# Nanobody designs against a BadM/Rrf2 family regulator

The target is a BadM/Rrf2 family transcriptional regulator from Chloroflexota.

Target sequence: MEISRRADYAMRVILDLAMLPPGMRARARDIARRQAIPYAFLQKIIRDLCAAGFVEASRGRRGGVRLARPAESITLLEVLEAMEGPIRLNRCSREPHLCPRYSFCAIHPIWAQAQAYLERLLGSTTFAQVAERGRQIRAAQARNGASAPAVPALRSPIPTP

Starting nanobody, numbered sequentially along the chain: QVQLQESGGGLVQAGGSLRLSCAASGRTSSIRSMGWFRQAPGKEREFVAAISLSSGYTKYVDSVKGRFTISRDNSKNTVYLEMNSLKPEDTAVYYCGARRLFIGADDPESKYDYWGQGTQVTVSS

Modelled complex:
Amino acid sequence: MEISRRADYAMRVILDLAMLPPGMRARARDIARRQAIPYAFLQKIIRDLCAAGFVEASRGRRGGVRLARPAESITLLEVLEAMEGPIRLNRCSREPHLCPRYSFCAIHPIWAQAQAYLERLLGSTTFAQVAERGRQIRAAQARNGASAPAVPALRSPIPTP
Amino acid sequence: QVQLQESGGGLVQAGGSLRLSCAASGRTSSIRSMGWFRQAPGKEREFVAAISLSSGYTKYVDSVKGRFTISRDNSKNTVYLEMNSLKPEDTAVYYCGARRLFIGADDPESKYDYWGQGTQVTVSS
């Protein structure tokens, strides 16, 4: 069981934007470079994130990509399900009526518990929390290893309109 | 299967307030967002407000911003619509809807999987 490349890259995009000052825009090519996402694929992901209501993209000199919602209002579960659809560990875990063995299956309760745990964990984790953790990691690396100057693109802000 | 039951509708004078409730029952663990739509006589059903059950993120139609507040109580599987400063143009049947997806950029009624039977709100001038 693993998340798709599309979902993984989408989470990187939202995190990248969440680590910027609120409302700040970033150029798509800068996001692609910082997050090691092929640019053509990033453009597709940005369209999907716009359709899901997580980001706004605008054109022009002051254009770029920014969060459409505060990072504290975006959960990991929301981004994951926007990219992949509803999480299902198996066919029965979210749609038990589709399983003819539901009423007598001894394994189903365990799958249901695992499903519920994933939903609670991902649904209570915001990108504001993850961004704050990311800034703490960066700060610790700067104290310990001073050799992390290779991430200047994460700090290439576009002025908000 | 999910069942939705609205309550709290009624008759109120302009400037007044009402609070609508929508209780969800059945297999509610798959529900990701809930919202309110309304339909005035002779008009199409229109979006009013929605809330993401995970984050609490809300959306409103422009005509109700600042007057209506959608909220949730996940422990009761219930959402509320607090309607203040009511106007005669708010008169409609209010429908609760639920979807198995979170709120998107657009929230058309066709994206909602379950509906309540509606509750009448009448605002007299």
């Amino acid at each position: 069981m693993e998340i798709s490349r599309r979902a993984d890259y989408a989470m990187r995009v939202i995190l990248d934007l969440a680590m910027l000052p609120p409302g700040m825009r970033a150029r798509a090519r800068d996001i692609a470079r910082r997050q090691a996402i092929p640019y053509a694929f990033l453009q597709k992901i940005i369209r999907d994130l716009c359709a899901a209501g997580f980001v706004e993209a605008s054109r022009g000199r002051r254009g770029g990509v920014r969060l459409a919602r505060p990072a504290e209002s975006i959960t990991l579960l929301e981004v994951l399900e926007a990219m992949e659809g509803p999480i299902r560990l198996n066919r029965c875990s979210r749609e038990p009526h589709l399983c003819p063995r539901y009423s007598f299956c001894a394994i189903h309760p365990i799958w249901a518990q695992a499903q519920a745990y994933l939903e609670r964990l991902l649904g209570s984790t915001t990108f504001a929390q993850v961004a704050e953790r990311g800034r703490q990691i960066r700060a610790a690396q700067a104290r310990n290893g001073a050799s992390a100057p290779a991430v200047p693109a994460l700090r290439s802000p576009i002025p908000t309109p | 299967q999910v069942q939705l039951q609205e309550s709290g509708g009624g008759l109120v004078q302009a400037g007044g307030s009402l609070r609508l409730s929508c209780a969800a029952s059945g297999r509610t663990s798959s529900i990701r967002s809930m919202g309110w739509f309304r339909q005035a006589p002779g008009k199409e059903r229109e979006f009013v407000a929605a809330i993401s059950l995970s984050s609490g993120y809300t959306k409103y139609v422009d005509s109700v911003k600042g007057r209506f507040t959608i909220s949730r109580d996940n422990s009761k599987n219930t959402v509320y619509l607090e309607m203040n400063s009511l106007k005669p143009e708010d008169t409609a049947v209010y429908y609760c809807g639920a979807r198995r997806l979170f709120i998107g950029a657009d929230d058309p009624e066709s994206k909602y999987d379950y509906w309540g039977q509606g509750t009448q709100v009448t605002v007299s001038s």

All structures and outcomes below were computed, and none was measured in an experiment.

## 1. R32Y and Y57F

Swapping in R32Y and Y57F left a far weaker predicted binder than the starting design. In CDR1, R32 had formed salt bridges with the target's E81 and E119, which neutral tyrosine cannot do. In CDR2, Y57 had rested against the target's R69 and S73, and phenylalanine kept its ring but removed its hydroxyl. The variant could not be placed reliably, so the cost could not be divided between the mutations.

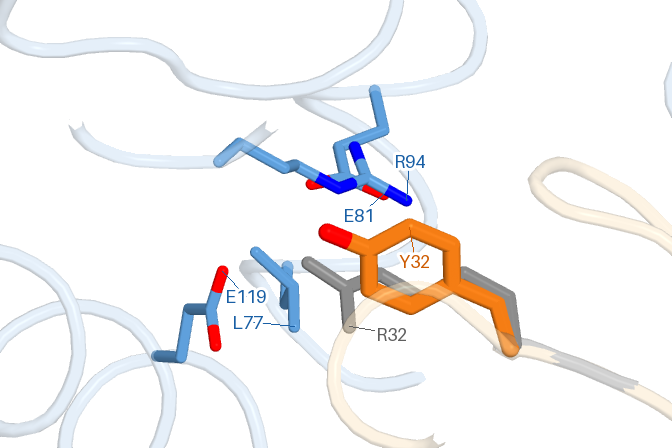
R32Y laid onto the earlier pose near target L77, E81, R94 and E119, with the old side chain gray, the new one orange and target residues blue. Throughout, dashed lines are the polar contacts of just the one model drawn; the text counts only contacts that most of the models share.

## 2. R27Y and A105L

The design with R27Y and A105L was a predicted improvement on the starting design. In CDR1, R27 had contacted the target's P96 and hydrogen-bonded to H97. Y27 instead lay against R94, E95 and P96 and hydrogen-bonded to the backbone of R94 and E95, so an aromatic ring may suit this loop. In CDR3, L105 kept alanine's contact and backbone-to-backbone hydrogen bond with target A51. Neither mutation was tested alone, and both were carried forward.

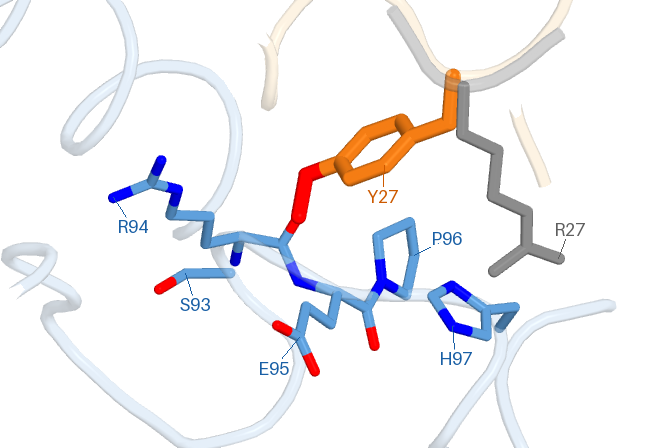
R27Y beside the target loop from S93 to H97.

## 3. R100Y and L101R

Carrying R100Y and L101R, the binder formed a weaker predicted interaction than the best design so far. In CDR3, R100 had made a salt bridge with target E95 and a hydrogen bond from its own backbone to R94, whereas Y100 only grazed E81 and R94. R101 kept leucine's contact with target P86 and added a hydrogen bond to the E81 backbone. That gain probably did not offset the lost charge pair.

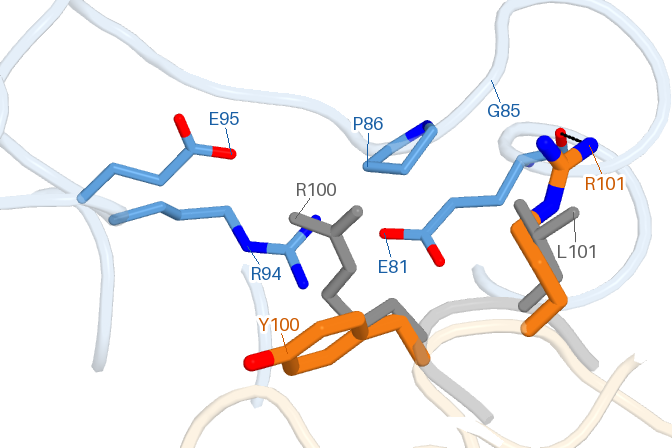
R100Y and L101R near target E81, P86, R94 and E95.

## 4. S52D and S54M

All told, the S52D/S54M variant was predicted to bind far more weakly than the best design so far. In CDR2, S52 had hydrogen-bonded to target E78, and S54 to T75 and the G123 backbone. No dependable pose emerged. Aspartate would put a negative charge beside E78, while methionine adds bulk and lacks serine's hydroxyl, so either could have disrupted this polar patch.

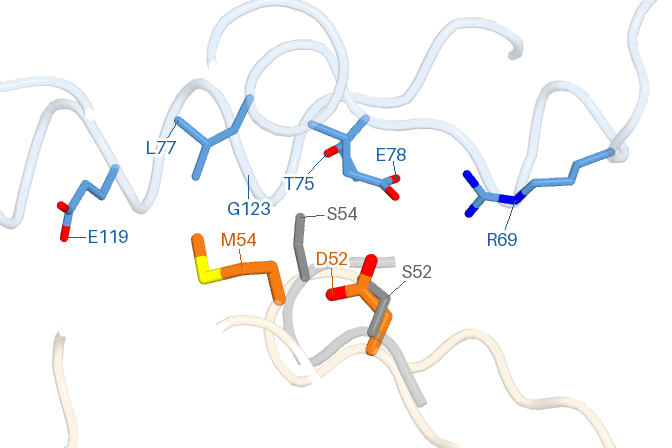
S52D and S54M near target R69, T75, E78 and G123.

## 5. S30Q and Y57T

The S30Q/Y57T variant's predicted affinity fell far below that of the best design so far, and its position on the target was uncertain. S30, in CDR1, had bonded to target R94 through its own backbone, which glutamine could in principle also do. Threonine, however, would offer target R69 and S73 much less surface than Y57 had.

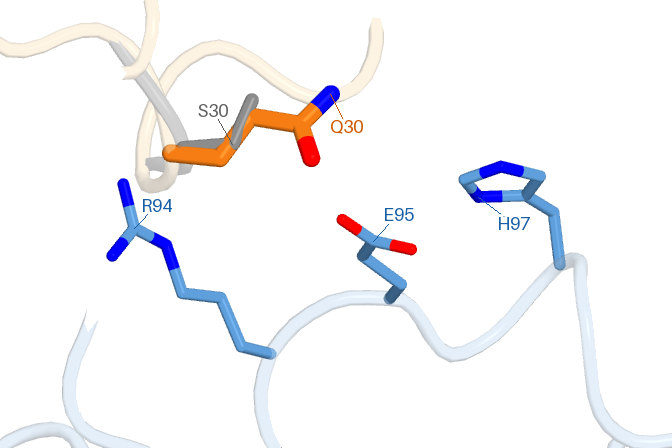
S30Q laid onto the earlier pose near target R94, E95 and H97.

## 6. S29N and Y57K

S29N with Y57K was predicted to be strongly affinity-reducing relative to the best design so far. S29, in CDR1, had only brushed target E119. Lysine at 57 replaced the ring beside target R69 with a like charge, a plausible source of repulsion, though no trustworthy pose was available to confirm it.

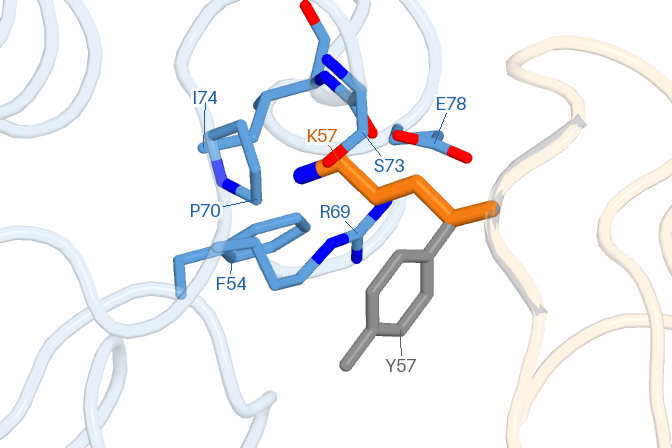
Y57K laid onto the earlier pose near target R69, S73 and E78.

## 7. S52R and R100Q

Swapping in S52R and R100Q gave a far weaker predicted binder than the best design so far, with no settled pose. Glutamine could not reproduce R100's salt bridge with target E95. Arginine at 52 might have paired with target E78, but it is much larger than the serine that had bonded there, and the target's positive R69 lies nearby.

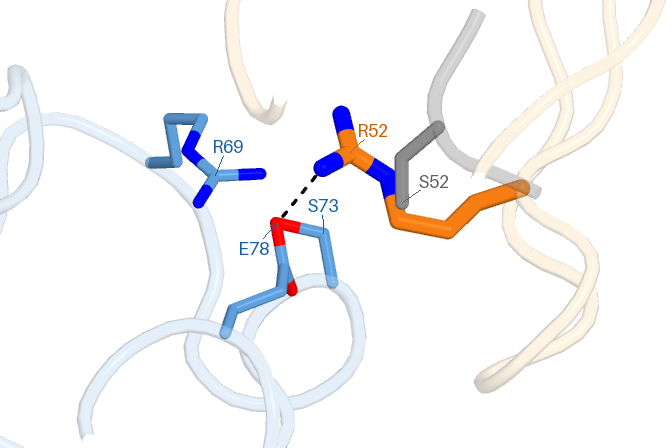
S52R near target R69, S73 and E78.

## 8. S55H and Y57Q

The S55H/Y57Q design was a large predicted regression from the best design so far. In CDR2, S55 had hydrogen-bonded to target R69, E78 and the S73 backbone. Histidine may be too bulky for that network, and glutamine removed the neighboring ring from R69 and S73. The new contacts could not be modelled with confidence.

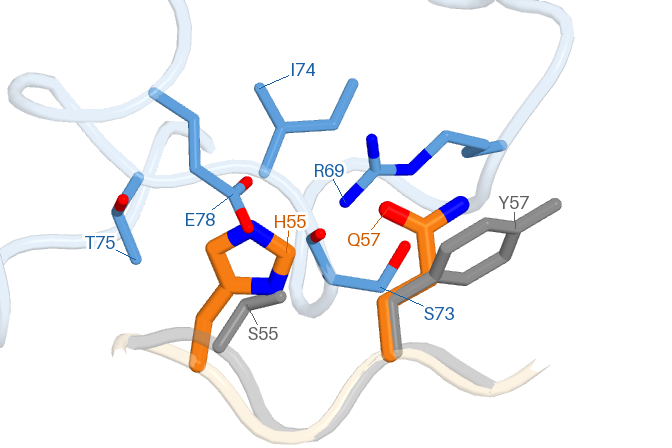
S55H and Y57Q laid onto the earlier pose near target R69, S73, T75 and E78.

## 9. Y27F and R32D

Carrying Y27F and R32D, the binder formed a far weaker predicted interaction than the best design so far and had no reliable placement. Phenylalanine removed the hydroxyl from Y27, which had bonded to the target backbone at R94 and E95. Aspartate reversed the charge facing target E81 and E119. As with R32Y, losing those salt bridges was a likely contributor.

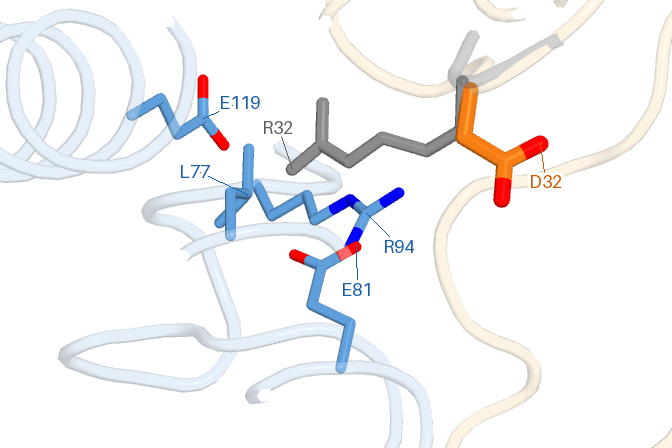
R32D laid onto the earlier pose near target L77, E81, R94 and E119.

## 10. S29N and F102E

Overall, the S29N/F102E variant was expected to bind far more weakly than the best design so far. In CDR3, F102 had lain against L77, E78 and E81 on a target helix. Glutamate there would give up hydrophobic contact and face two acidic residues. The pose was unresolved, and a cost from S29N, near target E119, could not be excluded.

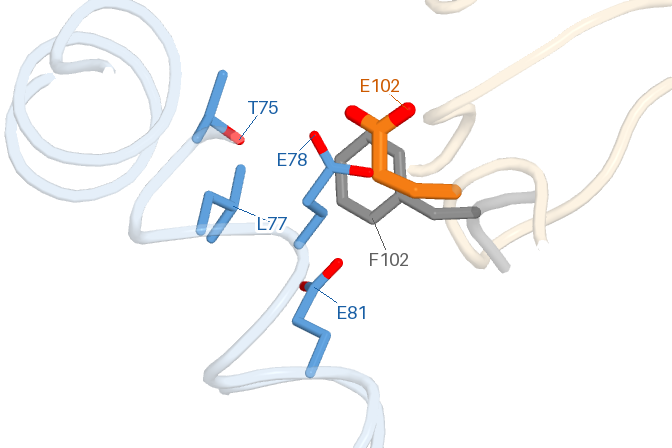
F102E near target T75, L77, E78 and E81.

## 11. S30N and Y57D

Predicted affinity dropped steeply from the best design so far with S30N and Y57D, and no convincing pose was found. Asparagine enlarged the residue whose backbone had bonded to target R94. Aspartate at 57 could in principle pair with target R69, but the result suggested that charge was no substitute for the ring, unless S30N was responsible.

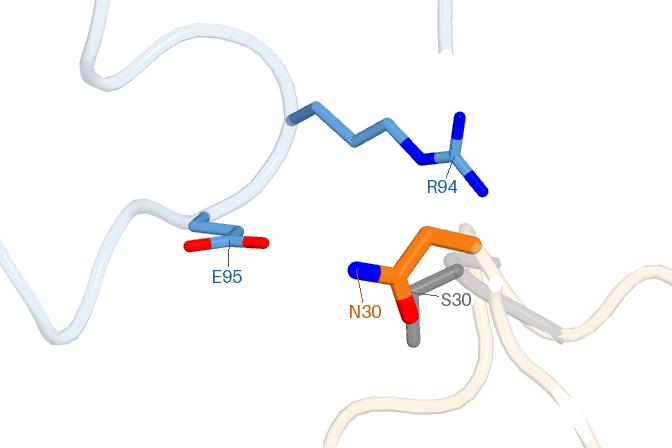
S30N laid onto the earlier pose near target R94 and E95.

## 12. F102S and G104M

F102S with G104M was computed to be strongly affinity-reducing against the best design so far. Serine would leave bare much of the target surface that F102 had covered at L77, E78 and E81. In CDR3, G104 had only skimmed target A51 and A52, and methionine might crowd them or restrict the loop. The pose was too uncertain to tell.

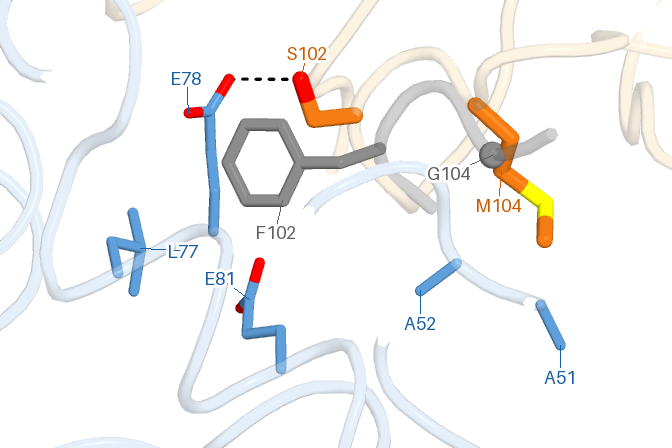
F102S and G104M near target A51, A52, L77, E78 and E81.

## 13. Y57A and I103Y

Swapping in Y57A and I103Y left a far weaker predicted binder than the best design so far, without a dependable pose. Alanine removed the ring from target R69 and S73, while tyrosine enlarged a CDR3 residue that had made only faint contact with target A52. Every replacement of Y57 had fared badly, although always alongside another mutation.

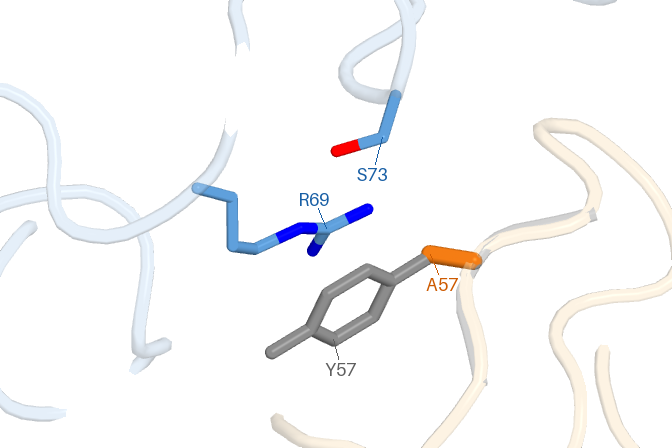
Y57A laid onto the earlier pose near target R69 and S73.

## 14. S30T and G104K

The S30T/G104K design was a large predicted regression from the best design so far. T30 kept its backbone bond to target R94 and added contact with R94 and E95, while K104 pressed against target A52. Binder Y27 gained contact with H97 but no longer lay against R94. Meanwhile, binder L105 lost both its contact and its backbone hydrogen bond with target A51, suggesting that a long side chain at 104 displaced this end of CDR3.

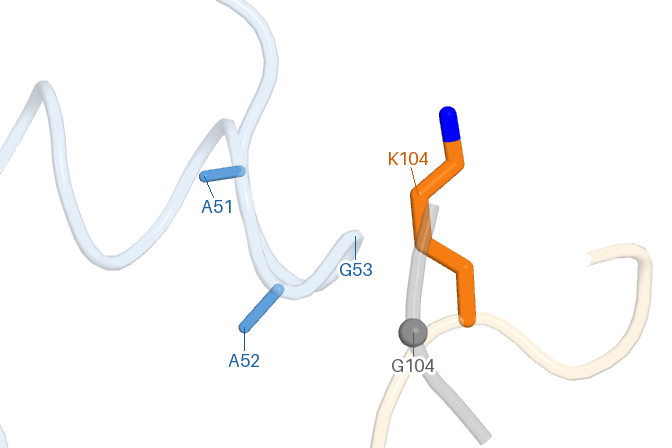
G104K near target A51, A52 and G53.

## 15. S30A and L101T

Carrying S30A and L101T, the binder formed a stronger predicted interaction than the best design so far. A30 kept the backbone hydrogen bond to target R94, which evidently needed no serine hydroxyl. T101 gave up leucine's contact with target P86 and made no steady replacement, and binder Y27 no longer rested against R94. The contacts did not explain the gain. Both mutations were kept.

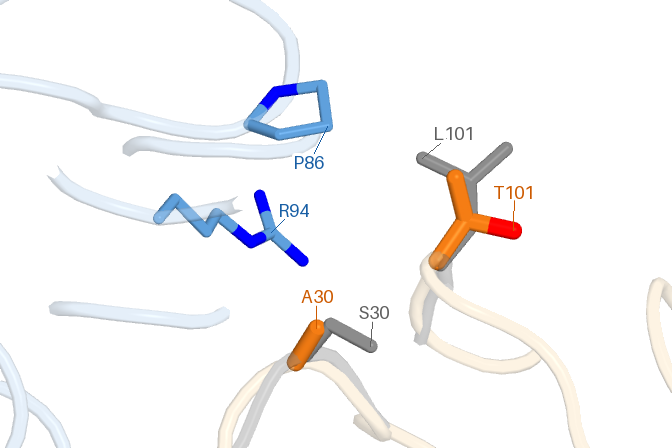
S30A and L101T near target P86 and R94.

## The final design

The best design overall carried R27Y, S30A, L101T and A105L. It was predicted to bind far better than the starting nanobody, with moderate confidence in the modelled interface.

Final sequence: QVQLQESGGGLVQAGGSLRLSCAASGYTSAIRSMGWFRQAPGKEREFVAAISLSSGYTKYVDSVKGRFTISRDNSKNTVYLEMNSLKPEDTAVYYCGARRTFIGLDDPESKYDYWGQGTQVTVSS

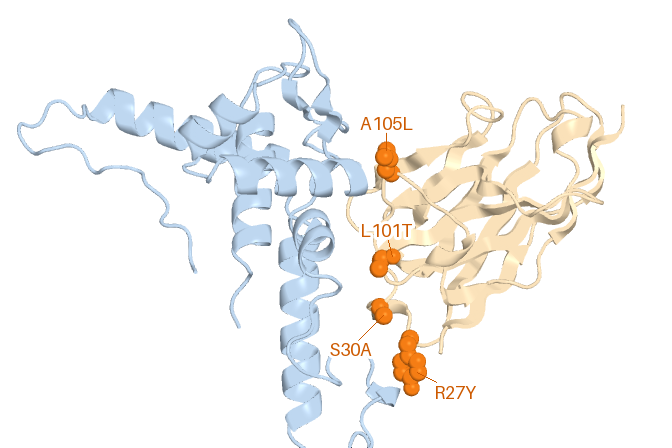
The whole final complex, with the target pale blue, the binder pale orange and side chains that differ from the start shown as orange spheres.

## What the target wants from a binder

Because mutations came in pairs, each preference is an inference. The predictions favor positive charge at binder positions 32 and 100, facing the target's E81/E119 and E95. They favor small hydroxyl side chains at 52, 54 and 55 for the polar patch around target R69, S73, T75 and E78. Aromatic rings supplied surface contact, with Y57 against target R69 and S73, F102 against L77, E78 and E81, and Y27 against P96.

Binder positions 30 and 105 hydrogen-bonded through their backbones, to target R94 and A51. The best design had alanine at 30 and leucine at 105, and did without the contact between binder position 101 and target P86.

The predictions argue against removing either arginine, replacing Y57 or F102, enlarging the CDR2 serines or residues 30 and 104, and placing acidic side chains opposite the target's glutamates.